The target is a DUF2007 domain-containing protein from the Chryseobacterium group.

Target sequence: MELITLRIFNTEIEAEMLKIFLETNGVEAFVFGNILANTYNLFNTTSGGVQLKVSENDFEKANELMTEFYNKDNQ

Starting nanobody, numbered sequentially along its chain: QLQLVESGGGLVQAGGSLRLSCTASGSTDLMGWFRQGPGKEREFVASIYWGSGNTYYVDSVKGRFTISRDNAKNTLYLQMNSLKSEDTAVYYCAAVSTYGGKKYLHWGKGTRVTVSS

Predicted complex (target, then binder):
């Protein structure tokens, strides 16, 4: 199983919220990258931002769900 | 099920202030605010972890908005100062809860904020 980056966030909390939405709708997702500042810790990566990843097999469904997450009230 | 009820939206002139409230009907792990402007995607604004009280803000609101909580009332607040026309949006309360070892995302119905010049 290969993981593909779905979206990069400036904040871990935003990534977590989208992750929860995806998982509630049957898509497993994984958060990589910078840790929330509330832990006082060093960010352990030099990569920019927090990455939310999904399997390549779920990528198209994940994109559809992500569009719904960010545009829920357009209906 | 967890219910979120927002209030405090309205019409305000640029430079003005508003305070939004969101009351949760039960326990949450974290709460926050998103907003959706006309013709735009919903965007993150600010969050607070309910246990620790740790906060985070999007850069565009830092120094102007303050998120806070009242544990006794299960109520989240957003103090919005120095409001700008680009802050015009429907503001949504969001919460994460844990039930049976599983996390759930909940949304409020939103409260409209209009900032006039």
């Amino acid at each position: 199983m290969e993981l593909i980056t779905l979206r990069i966030f400036n904040t871990e909390i935003e990534a977590e919220m989208l992750k929860i939405f995806l998982e509630t709708n049957g898509v497993e997702a994984f958060v990589f990258g910078n840790i929330l500042a509330n832990t006082y810790n060093l960010f352990n990566t030099t990569s920019g931002g927090v990455q939310l990843k999904v399997s390549e097999n779920d990528f198209e469904k994940a994109n559809e769900l992500m569009t719904e997450f960010y545009n829920k009230d357009n209906q | 099920q967890l219910q979120l009820v927002e209030s405090g939206g309205g019409l305000v002139q640029a430079g003005g202030s508003l305070r939004l409230s969101c009351t949760a009907s039960g326990s949450t792990d974290l709460m926050g605010w998103f907003r959706q402007g006309p013709g735009k995607e919903r965007e993150f604004v600010a969050s607070i972890y309910w246990g620790s009280g740790n906060t985070y803000y999007v850069d565009s609101v830092k120094g102007r908005f303050t998120i806070s909580r009242d544990n006794a009332k299960n109520t989240l607040y957003l103090q919005m100062n120095s409001l700008k026309s680009e802050d015009t949006a429907v503001y949504y309360c969001a919460a994460v809860s844990t039930y049976g070892g599983k996390k759930y995302l909940h949304w409020g119905k939103g409260t409209r904020v209009t900032v006039s010049s």

All structures and outcomes here are computed predictions, and none has been confirmed by experiment.

## Variant 1

Q: What happens when the nanobody has phenylalanine in place of Tyr49, glutamate in place of Tyr56 and methionine in place of Leu105?

A: The combination is predicted to be harmful, so the starting design remains the current lead. In the lead, Tyr49 rests against the target's Ile13 and Leu105 against its Phe69, while Tyr56 has no steady partner. The variant cannot be placed reliably, leaving its contacts unknown.

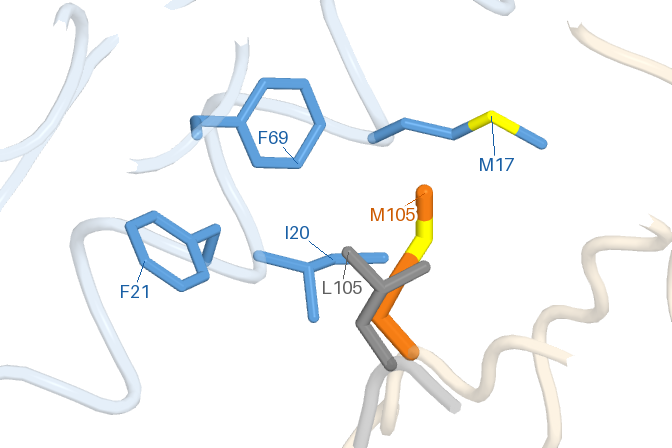
Methionine in place of Leu105, with the old side chain gray, the new one orange, and target residues Met17, Ile20, Phe21 and Phe69 blue. Only one of the repeated predictions is pictured each time, with dashes for its possible hydrogen bonds; the description keeps to bonds found in a majority of the models.

## Variant 2

Q: How does arginine in place of Ser47 fare?

A: This replacement is predicted to be deleterious and is dropped. The small serine lies against the target's Ile13. No dependable arrangement emerges for arginine, but a long, charged side chain may fit poorly beside that hydrophobic residue.

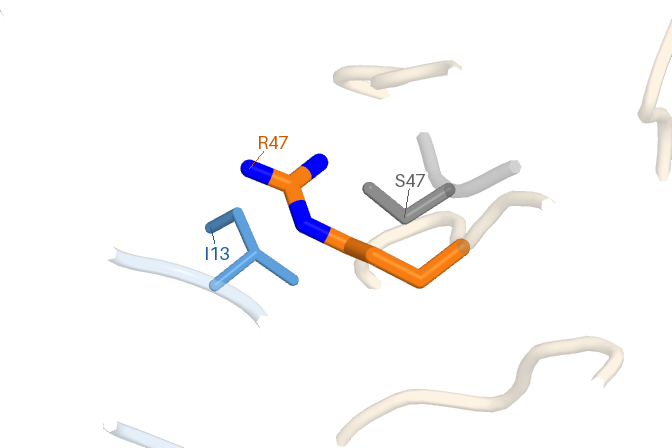
Arginine in place of Ser47, beside target Ile13.

## Variant 3

Q: What about leucine in place of Tyr56, asparagine in place of Lys103 and tryptophan in place of Tyr104?

A: Together they are predicted to be harmful, and the lead stands. Lys103 lies against the target's Ile20, which Tyr104 only grazes. The shorter asparagine might lose that packing, but the new geometry is uncertain and no replacement can be singled out.

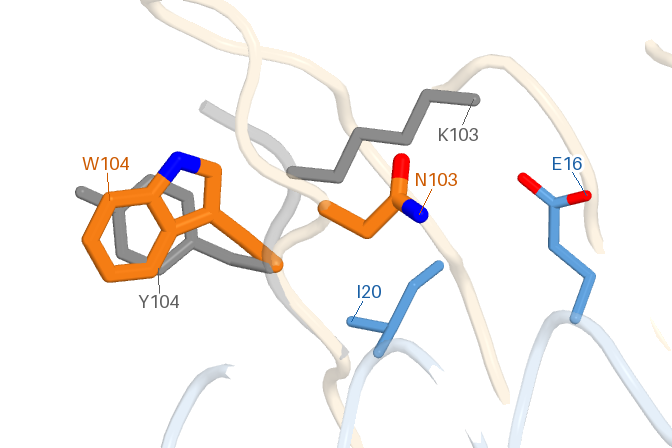
Asparagine in place of Lys103 and tryptophan in place of Tyr104, overlaid on the earlier pose with target Glu16 and Ile20.

## Variant 4

Q: What follows from aspartate in place of Asn54, alanine in place of Tyr56 and glycine in place of Ala94?

A: The set is predicted to be deleterious and is discarded. Asn54 and Tyr56 make no steady target contact, and Ala94 just brushes the target's Met17. With no trustworthy placement for the variant, the contacts do not explain the loss.

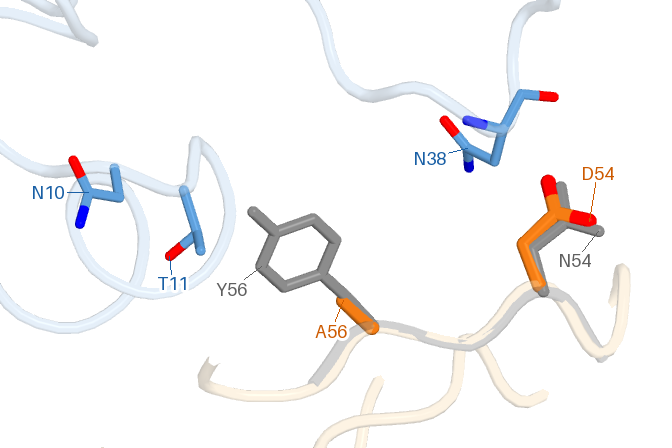
Alanine in place of Tyr56 and aspartate in place of Asn54, overlaid on the earlier pose with target Asn10, Thr11 and Asn38.

## Variant 5

Q: How does the design respond to glutamine in place of Leu30, arginine in place of Tyr56 and valine in place of Lys103?

A: The predicted effect is harmful, leaving the lead unchanged. Leu30 and Lys103 originally meet the target's Ile13 and Ile20, respectively. A polar glutamine and a short valine could weaken that packing, although their own positions are unresolved.

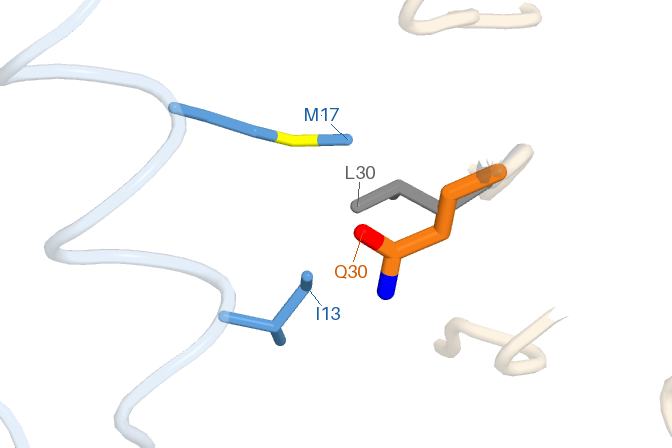
Glutamine in place of Leu30, overlaid on the earlier pose with target Ile13 and Met17.

## Variant 6

Q: What does glutamate in place of Tyr56 do alone?

A: It is predicted to be neutral and is not adopted. Tyr56 has no steady contact to lose, though the variant's placement is uncertain. The setback in variant 1 therefore probably involves its other replacements.

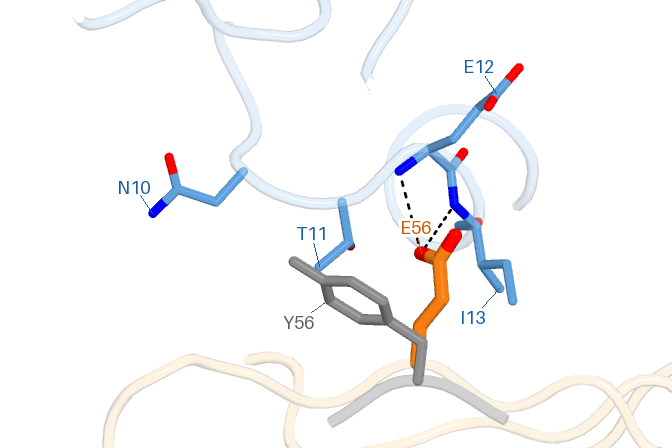
Glutamate in place of Tyr56, with target Asn10, Thr11, Glu12 and Ile13.

## Variant 7

Q: What comes of tyrosine in place of Leu30, histidine in place of Asn54 and leucine in place of Ala94?

A: This set is predicted to be beneficial and becomes the current lead. Tyr30 keeps the contact with the target's Ile13, reaches its Glu16 and Met17, and hydrogen bonds to Glu16. Leu94 settles against Met17, which alanine only brushed, while position 54 still has no steady partner. Elsewhere, the binder's Lys103 gains contact with target Glu16, and its Leu105 with target Ile20. Fuller coverage of this helix may explain the gain, which belongs to the replacements as a group.

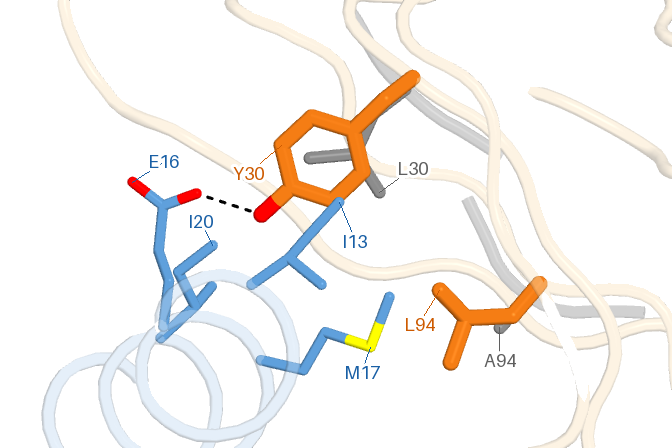
Tyrosine in place of Leu30 and leucine in place of Ala94, with target Ile13, Glu16, Met17 and Ile20.

## Variant 8

Q: What happens with alanine in place of Tyr30, alanine in place of Leu94 and serine in place of Thr98?

A: These are predicted to be harmful, so variant 7 stays the lead. Ala30 still touches the target's Ile13 but loses Glu16 and Met17, including the hydrogen bond. The binder's Ala94 still meets Met17, joined by its Val96, and position 98 makes no steady contact either way. Shrinking residue 30 is a plausible cause, though it is not tested alone.

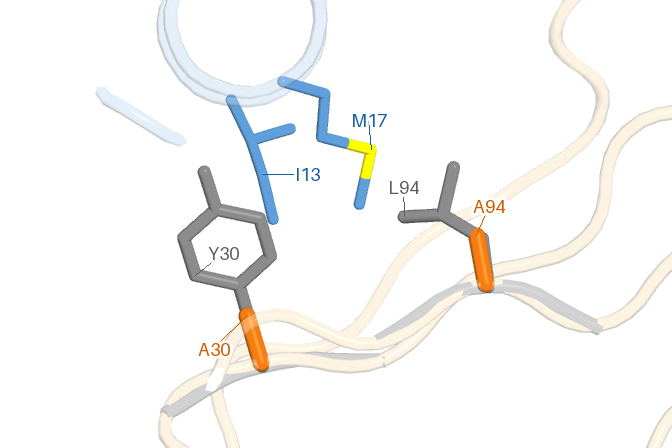
Alanine in place of both Tyr30 and Leu94, with the earlier binder overlaid on the new pose beside target Ile13 and Met17.

## Variant 9

Q: How do proline in place of Tyr30, arginine in place of Tyr56 and arginine in place of Tyr104 fare?

A: They are predicted to be deleterious and are set aside. Pro30 retains only the target's Ile13. Arg56 loses the contact that Tyr56 makes with target Thr11 in this lead, and Arg104, like tyrosine, merely skims target Ile20. The binder's Lys103 also leaves target Glu16. These losses appear to outweigh a new contact between binder Leu105 and target Phe21.

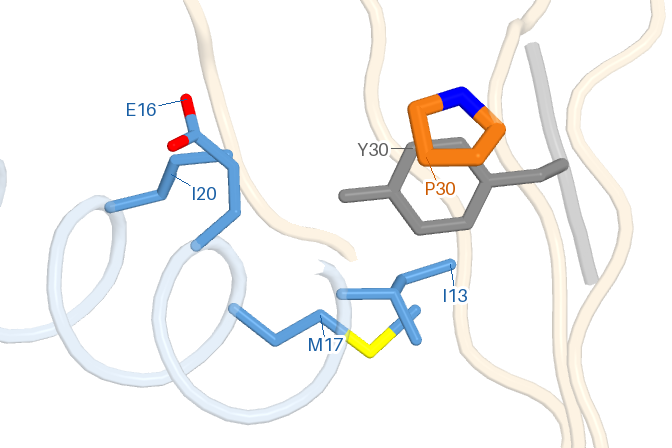
Proline in place of Tyr30, with target Ile13, Glu16, Met17 and Ile20.

## Variant 10

Q: What about arginine in place of Tyr30, arginine in place of Ser47 and isoleucine in place of Leu94?

A: The combination is predicted to be strongly harmful, and the lead holds. Between them, the original residues face the target's Ile13, Glu16 and Met17. The variant has no reliable placement, but crowding arginines onto this largely hydrophobic patch is probably costly, consistent with variant 2.

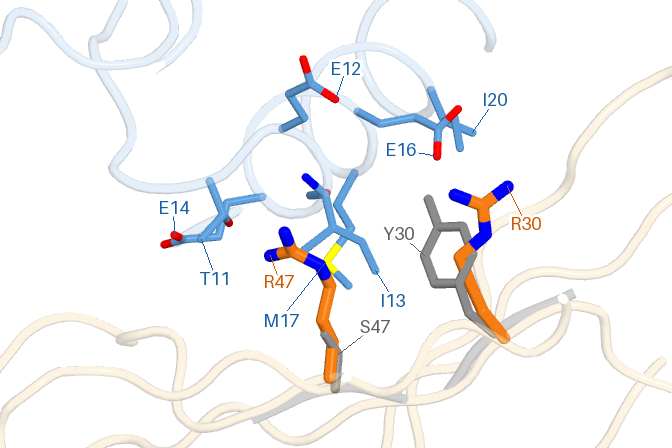
Arginine in place of both Tyr30 and Ser47, overlaid on the earlier pose with target residues including Ile13, Glu16 and Met17.

## Variant 11

Q: What follows from valine in place of Thr28, leucine in place of Tyr30 and phenylalanine in place of Leu105?

A: The set is predicted to be helpful, making this the current lead. Leu105 already touches the target's Met17, Ile20 and Phe69. Phe105 keeps these, adds target Phe21 and forms a hydrogen bond through its backbone to target Thr24. Leu30 rests on Met17 but lacks tyrosine's hydrogen bond, and position 28 remains without a steady partner. The binder's Tyr56 and Lys103 lose target Thr11 and Glu16, respectively. An aromatic ring filling a hydrophobic patch plausibly offsets these losses, though this variant does not isolate it.

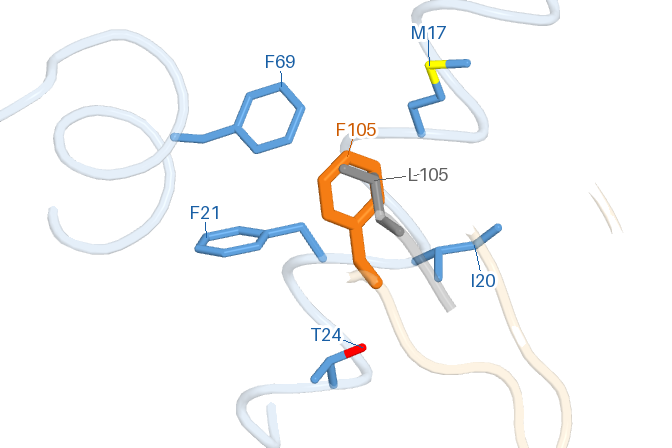
Phenylalanine in place of Leu105, with target Met17, Ile20, Phe21, Thr24 and Phe69.

## Variant 12

Q: What does alanine in place of Leu94 do?

A: This replacement is predicted to be beneficial and is carried into the current lead. Alanine gives up leucine's contact with the target's Met17. However, the binder's Arg42 gains hydrogen bonds to the backbone of target Glu68 and Phe69, and its Tyr56 returns to target Thr11. With Phe105 present, less bulk at position 94 may let the binder settle more favorably.

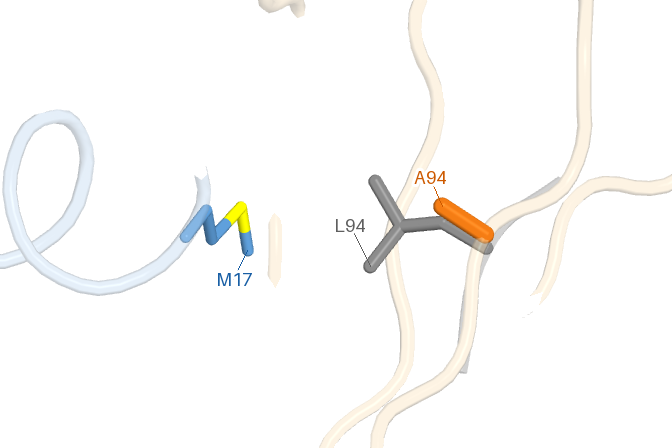
Alanine in place of Leu94, beside target Met17.

## Variant 13

Q: How does arginine in place of Lys103 fare?

A: The exchange is predicted to be harmless but offers no advantage, so lysine stays. Arginine preserves the packing against the target's Ile20 and forms a salt bridge with its Glu16. It also approaches the target's positive Lys19, so attraction and repulsion may roughly cancel.

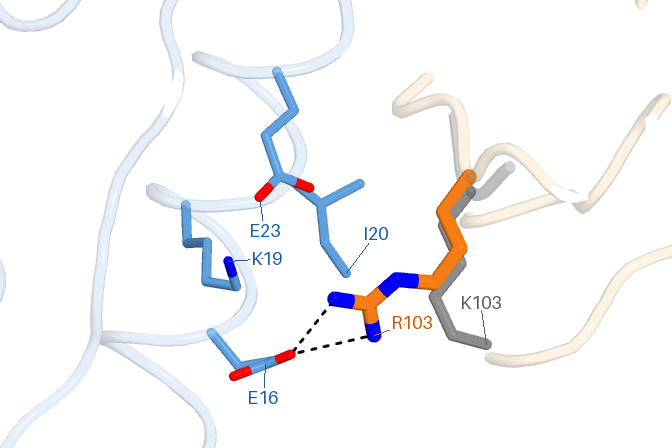
Arginine in place of Lys103, with target Glu16, Lys19, Ile20 and Glu23.

## Variant 14

Q: What comes of phenylalanine in place of Leu30, proline in place of Tyr49 and serine in place of Lys103?

A: Together they are predicted to be severely deleterious, and none is kept. Phe30 meets the target's Ile13 and Met17 just as leucine does. Pro49 loses tyrosine's contact with Ile13, and Ser103 only grazes target Ile20 and Thr24, whereas lysine lies against Ile20. Lost packing could be responsible, and proline may also distort the binder's backbone.

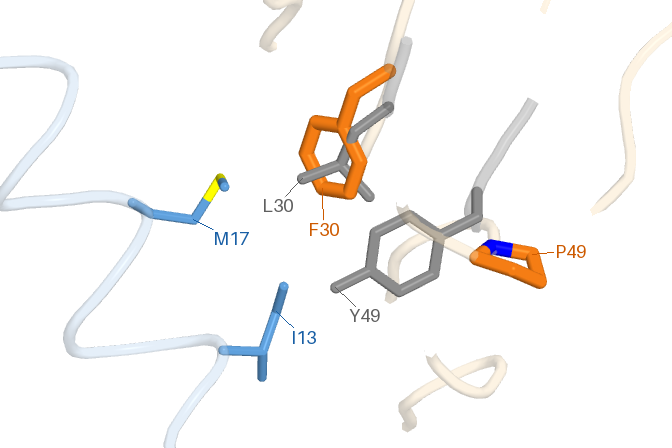
Phenylalanine in place of Leu30 and proline in place of Tyr49, with target Ile13 and Met17.

## Variant 15

Q: What happens with histidine in place of Phe105?

A: Histidine is predicted to be very harmful, so the lead is unchanged. Phenylalanine sits among the target's Met17, Ile20, Phe21 and Phe69. The new contacts cannot be established, but a smaller, more polar ring is probably a poor match for such nonpolar neighbors.

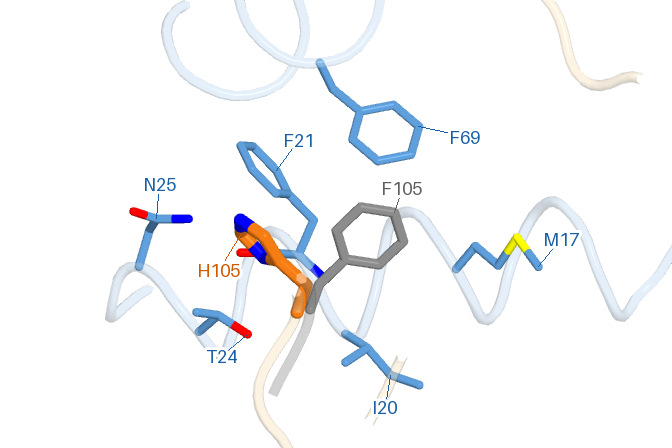
Histidine in place of Phe105, overlaid on the earlier pose with target residues including Met17, Ile20, Phe21 and Phe69.

## Variant 16

Q: How does the design respond to asparagine in place of Val96?

A: The predicted effect is strongly deleterious, and valine stays. Both residues touch the target's Ile20, but an amide gains no hydrogen bond from that hydrocarbon side chain, which may make burying it costly. The binder's Ser47 gains contact with target Ile13, while its Glu41 leaves target Tyr70 and its Arg42 loses the hydrogen bond to target Glu68.

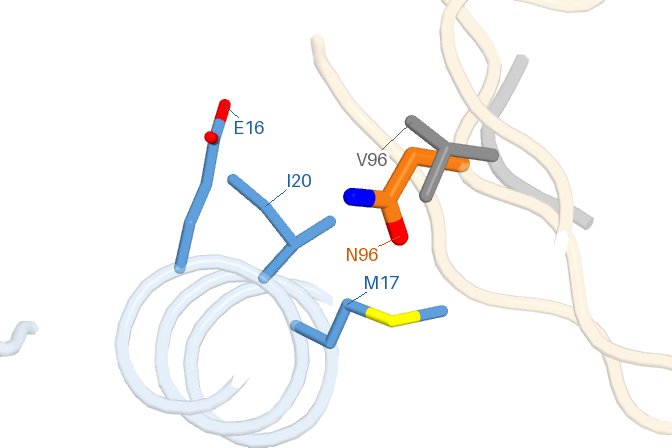
Asparagine in place of Val96, with target Glu16, Met17 and Ile20.

## Variant 17

Q: What about aspartate in place of Lys103?

A: This charge reversal is predicted to be highly harmful and is dropped. Lysine's long carbon chain lies against the target's Ile20, while the variant has no dependable placement. Aspartate may be too short for that packing and may repel target Glu16, which fits the tolerance of arginine here.

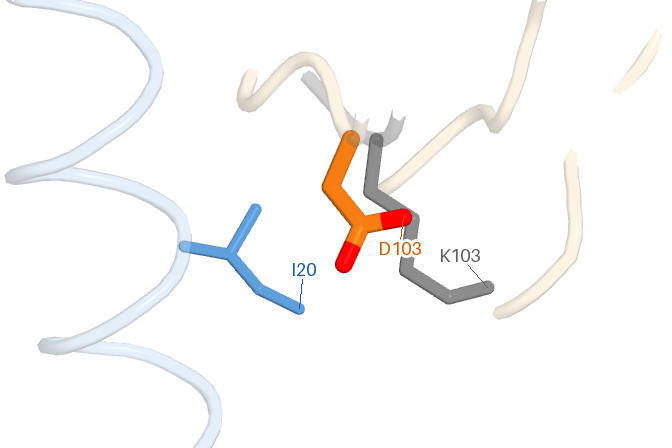
Aspartate in place of Lys103, overlaid on the earlier pose with target Ile20.

## Variant 18

Q: What does isoleucine in place of Phe105 do?

A: It is predicted to be severely deleterious, and phenylalanine is retained. The variant's contacts are unresolved, but a shorter, branched side chain probably cannot span the target's Met17, Ile20, Phe21 and Phe69 as the flat ring does. Hydrophobicity alone seems insufficient here.

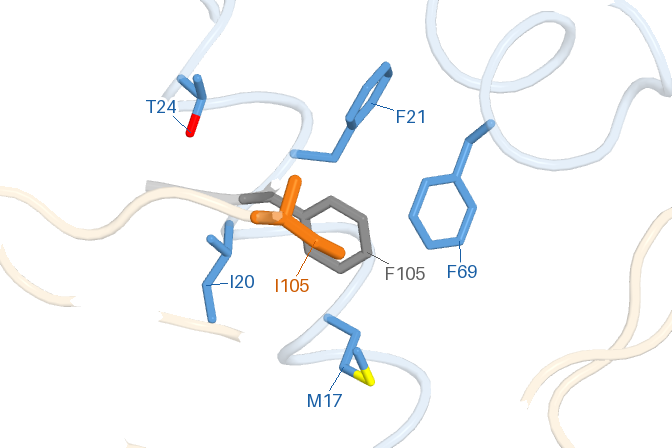
Isoleucine in place of Phe105, with target Met17, Ile20, Phe21, Thr24 and Phe69.

## What the predictions favor

The best design is variant 12: QLQLVESGGGLVQAGGSLRLSCTASGSVDLMGWFRQGPGKEREFVASIYWGSGHTYYVDSVKGRFTISRDNAKNTLYLQMNSLKSEDTAVYYCAAVSTYGGKKYFHWGKGTRVTVSS

It differs from the start by valine in place of Thr28, histidine in place of Asn54 and phenylalanine in place of Leu105. It is predicted to be far better than the start, with moderate confidence in its modelled interface. Val28 and His54 make no steady target contact and are never tested alone.

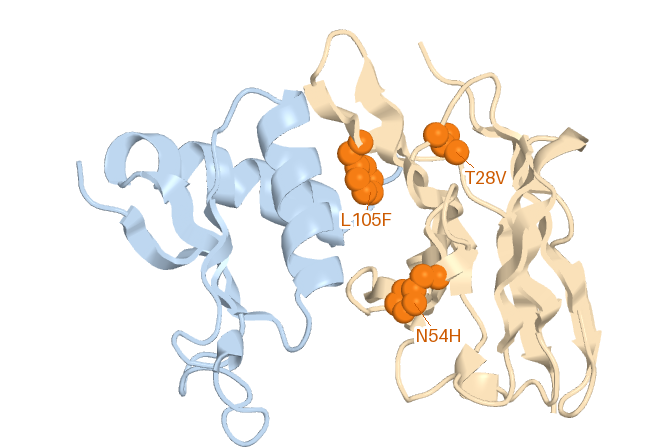
The whole final complex, with the target pale blue, the binder pale orange and side chains that differ from the start as orange spheres.

The predictions favor a binder that covers the hydrophobic face of the target's helices. Binder position 105 is best served by a nonpolar aromatic ring against target Met17, Ile20, Phe21 and Phe69. Beside Ile20, the binder does well with a nonpolar valine at 96 and a long, positive lysine or arginine at 103. Its Leu30 and Tyr49 cover target Ile13, and with Phe105 present, alanine is preferred to leucine at 94.

Other binder residues support the modelled interface but are never varied. Phe34, Phe44 and Trp107 add aromatic packing around target Met17 and Phe69, Arg42 hydrogen bonds to the target backbone from Glu68 to Tyr70, and Glu41 forms a salt bridge with target Arg7.

The predictions argue against histidine or isoleucine at binder position 105, asparagine at 96, aspartate at 103 and arginine at 47. On the weaker evidence of combined replacements, they also disfavor proline at 49, short side chains at 103, and alanine, proline, glutamine or arginine at 30.